User: The target is a HIT domain-containing protein from a Candidatus Saccharibacteria bacterium: MQQPSIFTRIINGEIPCHKIYEDDRVLAFLTTNPVADGHTLVVPKTQVDQIWDLEPNDYDYLWKTAQKIALHLRTVMDVDRVGVVVKGFEVPHTHIHLIPVSIHSGISFDPDPPASAADDDALAAIAERIRL

The starting design is a 66-residue minibinder: SAREEFKKALFRMLNMVRGNADLAIEITRDEADFYVKNLRRMGLNLTKEQLIELAKEIIAEILAEQ

Here is the predicted structure of the unmutated complex.
Amino acid sequence: MQQPSIFTRIINGEIPCHKIYEDDRVLAFLTTNPVADGHTLVVPKTQVDQIWDLEPNDYDYLWKTAQKIALHLRTVMDVDRVGVVVKGFEVPHTHIHLIPVSIHSGISFDPDPPASAADDDALAAIAERIRL
Amino acid sequence: SAREEFKKALFRMLNMVRGNADLAIEITRDEADFYVKNLRRMGLNLTKEQLIELAKEIIAEILAEQ
Repeated sequence: MQQPSIFTRIINGEIPCHKIYEDDRVLAFLTTNPVADGHTLVVPKTQVDQIWDLEPNDYDYLWKTAQKIALHLRTVMDVDRVGVVVKGFEVPHTHIHLIPVSIHSGISFDPDPPASAADDDALAAIAERIRL
Repeated sequence: SAREEFKKALFRMLNMVRGNADLAIEITRDEADFYVKNLRRMGLNLTKEQLIELAKEIIAEILAEQ
């Protein structure tokens, strides 16, 4: 049997959280490690490690719910944008980060720029390997 | 490094459990397969037992720094 993740323990009420939204399928709460005020985690109640491994209906519902919450965050936090990050190296339970940000907040989601532009022939070769 | 990335994860977990070290270790044990795999991808190969001992060491470091 799969052991409960820390997010399943939060969903079950074993660990308290600062809840933003809850329904039968999703719990959203403020992270205790925010990079900005209002930094929210949107979590499916189904315990699946990677977001890409969710059943299609759970996947769709998670993103629709994340959109609803992001629209609310943008209004309530009065910010220019709501950043979205899915990374998943911290907890083996799918979660979407919603991060309220404005253009001068000092928060960056940009990766470090590469030393140079990618070579076109290398890109073509990679595209050939990946193409569906 | 693999150890520093694991420390970051444990720091976040400790925050979620409000500094409860025993609970943090219990959760780390429950999620051990996940951590073992992630650390292996970063070049650190541990058994589950070695992972737990490392987690105890790192949690003690975090708490001592506060």

Where do they meet?

Reply: The binder's first two helices lie against a site made largely of loops. Helix 1 touches target Ile6, Asn33 and Glu90. Helix 2 covers target Gln3, Ser5, Ile6, Arg9 and Ile15, along with the loop from Phe89 to Pro92. All structures and binding effects described here are computed predictions, not measurements.

User: What happens with alanine in place of binder Ile27?

Reply: Ile27, on helix 2, rests against target Ile6 and Arg9. The substitution is predicted to be tolerated, with no real change, so the parent, meaning the best design so far, stays the same. Alanine only grazes Ile6, which suggests that the larger side chain's packing is dispensable.

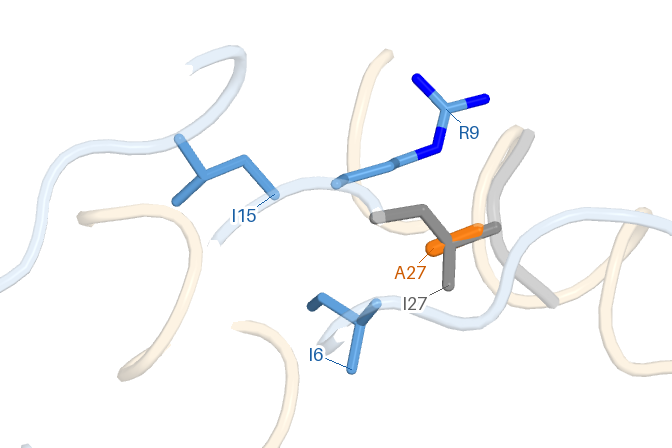
Alanine in place of binder Ile27, with the old side chain gray, the new one orange, and target Ile6, Arg9 and Ile15 blue. Dashes in these pictures mark polar contacts in a single prediction; some don't hold up in repeat predictions, and the text doesn't count them.

User: And asparagine in place of binder Met16?

Reply: Met16 reaches from helix 1 to target Ile6. Computed binding goes down sharply, and the variant has no reliable placement on the target. A shorter, polar side chain is probably a poor partner for this hydrophobic spot.

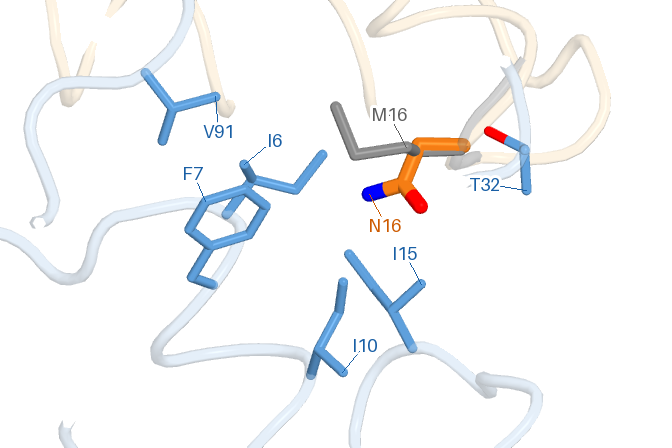
Asparagine in place of binder Met16, overlaid on the parent's pose near target Ile6, Phe7 and Thr32.

User: What about leucine in place of binder Asp30?

Reply: Asp30, on helix 2, touches target Gln3 and forms a salt bridge with target Arg9. The predicted effect is strongly negative, and the bound arrangement becomes uncertain. Leucine branches much as aspartate does but has no charge, so losing the pairing with Arg9 is a likely cause.

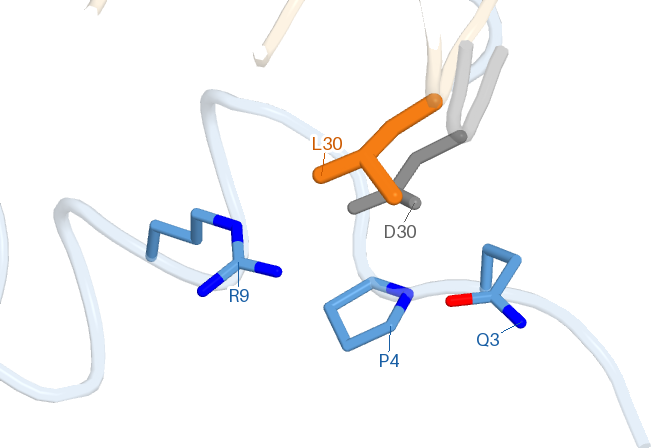
Leucine in place of binder Asp30, beside target Gln3, Pro4 and Arg9.

User: How does tyrosine in place of binder Phe34 fare?

Reply: This helix 2 ring lies against target Phe89, Glu90, Val91 and Pro92. The variant is predicted to bind more weakly, with no dependable pose. Tyrosine adds only a hydroxyl, so the loop may lack room or a hydrogen-bond partner for it.

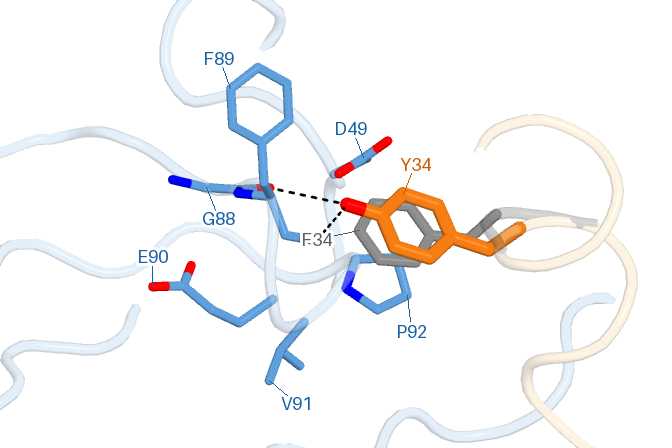
Tyrosine in place of binder Phe34, with target Asp49 and the loop from Gly88 to Pro92.

User: What does glutamate in place of binder Asp30 do?

Reply: The parent's aspartate meets target Gln3 and Arg9. Glutamate is predicted to impair binding, and its contacts cannot be assigned with confidence. Since the charge is unchanged, side-chain length seems to matter here as well.

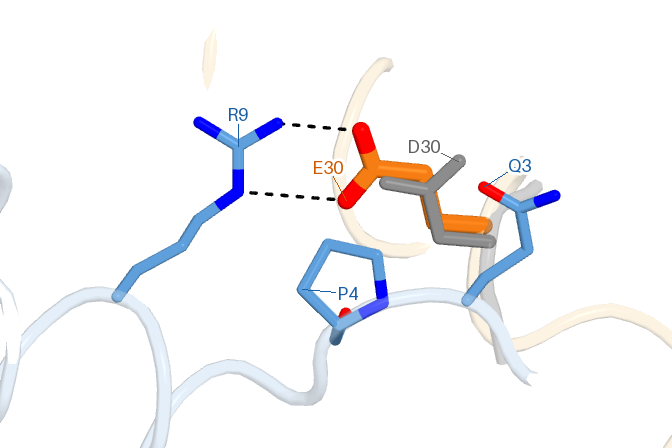
Glutamate in place of binder Asp30, near target Gln3, Pro4 and Arg9.

User: Suppose the binder has aspartate in place of Glu26 and methionine in place of Phe34?

Reply: On helix 2, Glu26 forms a salt bridge with target Arg9, while Phe34 covers the target's Phe89 to Pro92 loop. Computed binding goes down, and no trustworthy pose emerges. Aspartate may reach Arg9 less well, and methionine lacks the flat ring, but their effects cannot be separated.

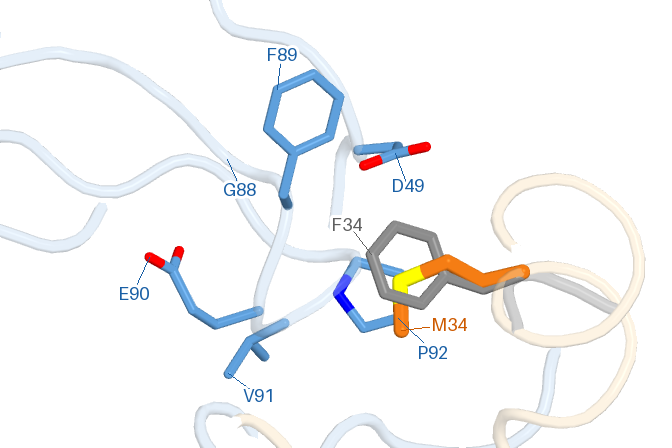
Methionine in place of binder Phe34, overlaid on the parent's pose beside target Phe89 to Pro92.

User: And phenylalanine in place of binder Tyr35?

Reply: Tyr35, on helix 2, just brushes target Glu90. The predicted effect is neutral, and the parent keeps tyrosine. Phenylalanine makes the same faint contact, so the hydroxyl appears to add little in this parent.

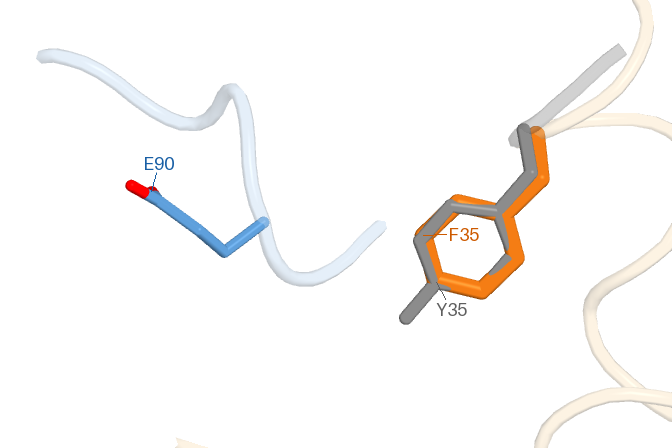
Phenylalanine in place of binder Tyr35, next to target Glu90.

User: What about tyrosine in place of binder Val17?

Reply: Val17, at the end of helix 1, lightly touches target Ile6 and Ile15. The substitution is predicted to be severely damaging, leaving the binder's position in doubt. The large ring may crowd the interface or disturb the packing of the binder's own helices.

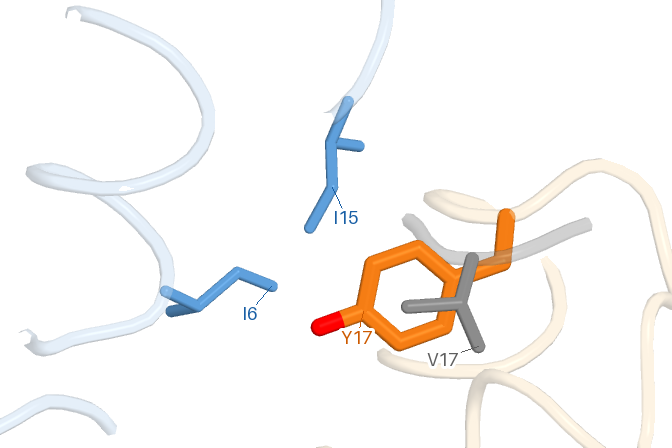
Tyrosine in place of binder Val17, with target Ile6 and Ile15.

User: What follows from isoleucine in place of binder Glu26?

Reply: Glu26 pairs with the positive charge of target Arg9. This variant is predicted to bind far more weakly and cannot be placed reliably. Isoleucine has neither the charge nor the flexible reach of glutamate, and both losses may contribute.

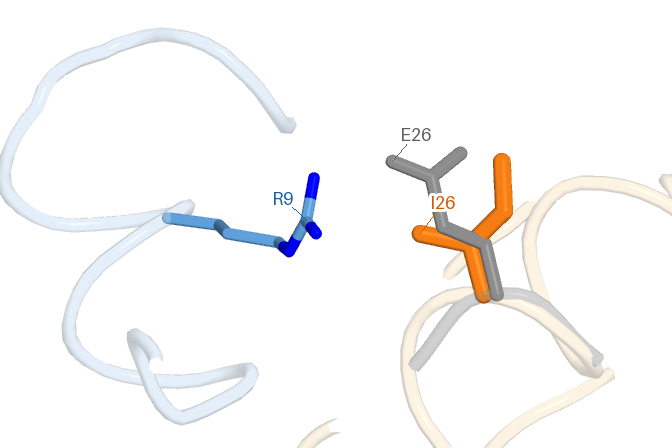
Isoleucine in place of binder Glu26, overlaid on the parent's pose near target Arg9.

User: How about glycine in place of binder Phe11?

Reply: Phe11, on helix 1, makes only glancing contact with target Asn33. Computed binding goes up, and this variant becomes the parent. Gly11 merely grazes target Ala115, which does not explain the gain. Removing the ring may let helix 1 settle better against the target loop there.

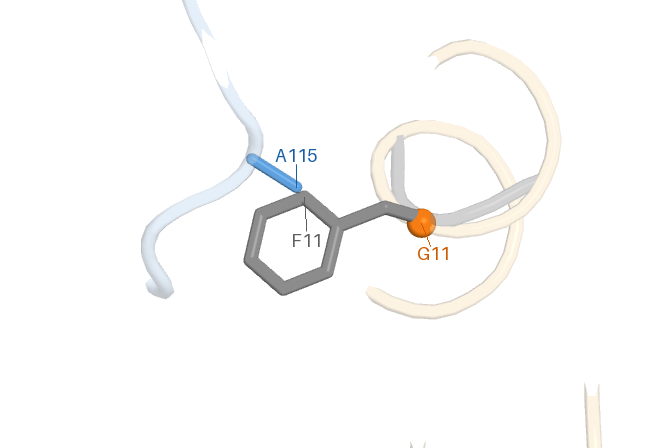
Glycine in place of binder Phe11 near target Ala115, with the earlier binder overlaid on the variant's pose.

User: What happens with lysine in place of binder Glu26?

Reply: Glu26 still forms its salt bridge with target Arg9 in the Gly11 parent. The predicted effect is negative. Lysine brings a positive charge close to the arginine, probably turning attraction into repulsion.

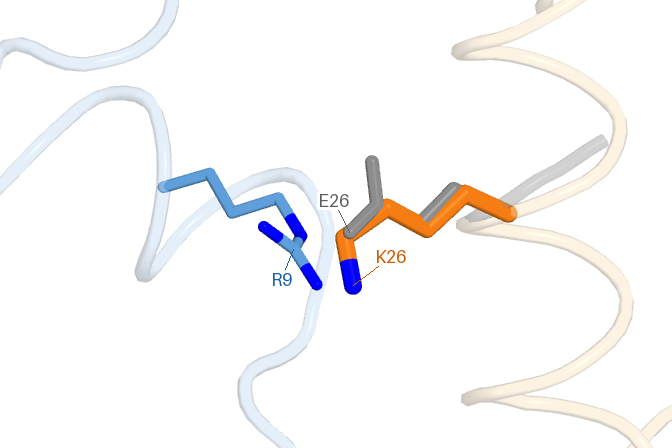
Lysine in place of binder Glu26, beside target Arg9.

User: And leucine in place of binder Met13, together with proline in place of binder Arg18?

Reply: Met13, on helix 1, skims target Ile6. Arg18, in the following loop, rests on target Pro16 and, in this parent, forms a salt bridge with target Asp120. The pair is predicted to impair binding.

Leu13 still skims Ile6, but Pro18 has no lasting target contact. Binder Met16 and Val17 gain packing against target Phe7 and Ile15, respectively, while binder Arg12 loses its packing against target Glu90. Losing Arg18's contacts is a plausible cause, though neither substitution is tested alone.

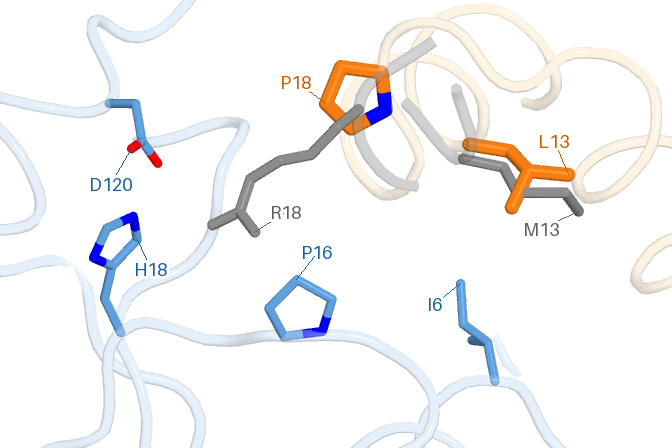
Leucine in place of binder Met13 and proline in place of Arg18, with target Ile6, Pro16, His18 and Asp120.

User: What does glutamate in place of binder Met16 do?

Reply: Met16 sits against target Ile6. The variant is predicted to bind more weakly. Glutamate keeps that contact, touches target Thr32 and hydrogen-bonds to its side chain and backbone, while binder Arg18 loses its packing against target Pro16. The cost of burying a charge may outweigh the new bonds. Together with the asparagine result, this points to a preference for a nonpolar side chain.

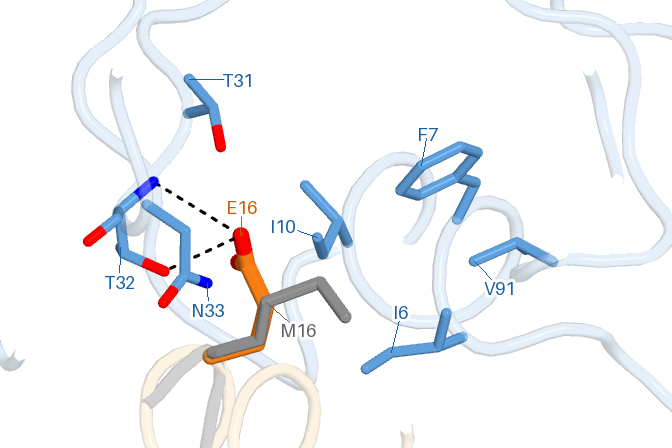
Glutamate in place of binder Met16, among target Ile6, Phe7, Thr32 and Asn33.

User: What about proline in place of binder Lys8, with lysine in place of binder Arg40?

Reply: Neither Lys8 on helix 1 nor Arg40 on helix 2 touches the target consistently. The pair is predicted to improve binding, and both substitutions join Gly11 in the parent.

Pro8 brushes target Ala115, and Lys40 has no persistent contact. Elsewhere, binder Ala9 now packs against target Glu90, and binder Tyr35 hydrogen-bonds to that residue's backbone. Proline restricts the backbone and might adjust how helix 1 sits, but the gain cannot be assigned to either substitution alone.

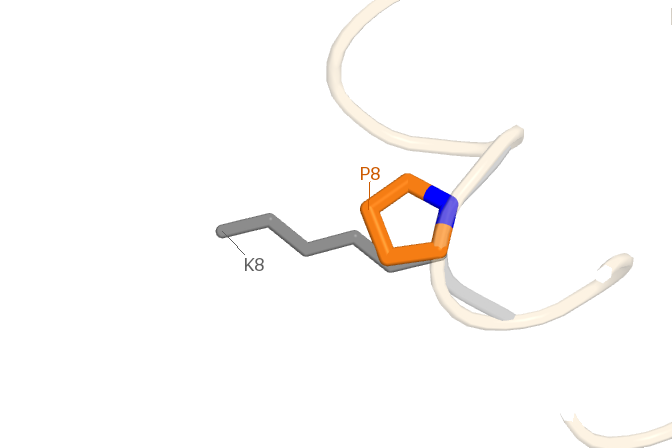
Proline in place of binder Lys8, with no target residue near enough to be drawn.

User: And glutamate in place of binder Gln50?

Reply: Gln50, on helix 3, has no stable contact with the target. Computed binding is essentially unchanged, and the parent keeps glutamine. Glutamate does not engage the target either, which probably explains why the added charge matters so little.

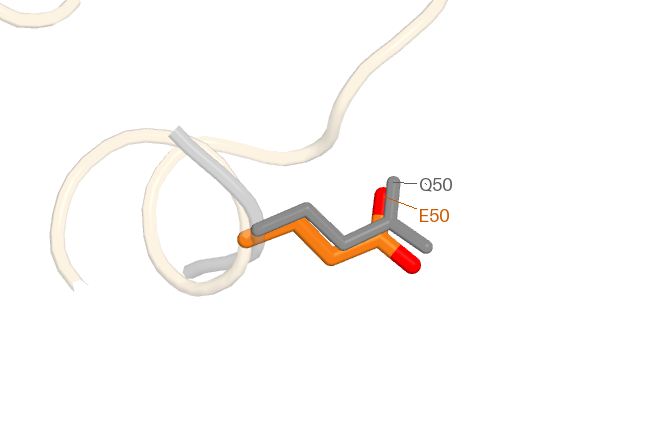
Glutamate in place of binder Gln50, with no target residue close enough to show.

User: How does lysine in place of binder Arg18 fare alongside threonine in place of binder Asp30?

Reply: Arg18 contacts target Pro16 and Asp120, and Asp30 contacts target Gln3 and Arg9. The combination is predicted to be very damaging.

Lys18 keeps the salt bridge to Asp120 but loses Pro16, while Thr30 keeps Gln3 but loses the salt bridge to Arg9. Binder Glu26 also stops packing against Arg9. Binder Asn15 trades its hydrogen bond to the backbone of target Ser116 for packing against target Asn33 and Ala117. A poorer hold on Arg9 would fit the other Asp30 variants, although the lysine may share the blame.

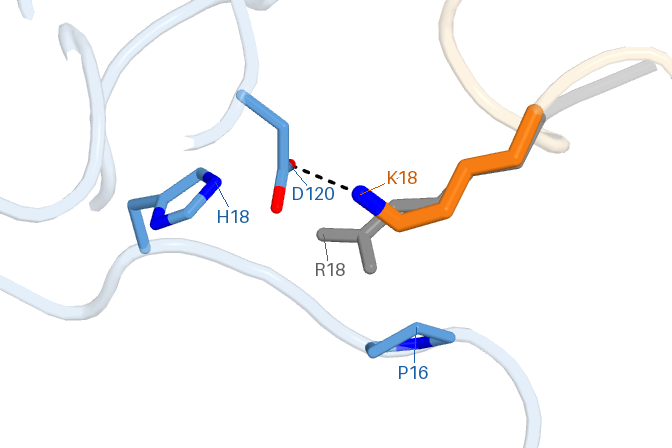
Lysine in place of binder Arg18, near target Pro16, His18 and Asp120.

User: Which design comes out best overall?

Reply: It is the one with proline in place of Lys8, glycine in place of Phe11 and lysine in place of Arg40: SAREEFKPALGRMLNMVRGNADLAIEITRDEADFYVKNLKRMGLNLTKEQLIELAKEIIAEILAEQ

It is predicted to bind much more tightly than the starting design, with moderate confidence in the modelled interface.

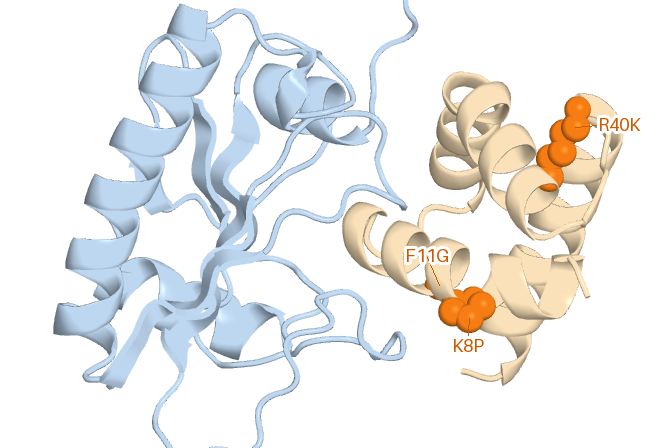
The whole final complex, with the target pale blue, the binder pale orange and the side chains that differ from the start as orange spheres.

User: What does this target want from a binder?

Reply: The predictions favor acidic side chains facing target Arg9, specifically glutamate at binder position 26 and aspartate at 30. They also favor nonpolar methionine at 16 against target Ile6, compact valine at 17, and phenylalanine at 34 against the target's Phe89 to Pro92 loop. Arginine at 18, spanning target Pro16 and Asp120, looks worth keeping, though that evidence comes only from paired substitutions.

In the modelled interface, binder Arg12 also engages target Asn33 and Glu90, binder Asn15 hydrogen-bonds to target Asn33, and binder Glu31 hydrogen-bonds to the backbone of target Ile6, but no variant tests these positions. At the edge of the interface, the predictions favor glycine over phenylalanine at 11, and they favor Pro8 and Lys40 taken together. Positions 27, 35 and 50 tolerate the substitutions tried.

The predictions argue against removing or reversing the charges facing Arg9, lengthening the acid at 30, placing a polar group at 16, putting a bulky ring at 17, or adding a hydroxyl to the ring at 34.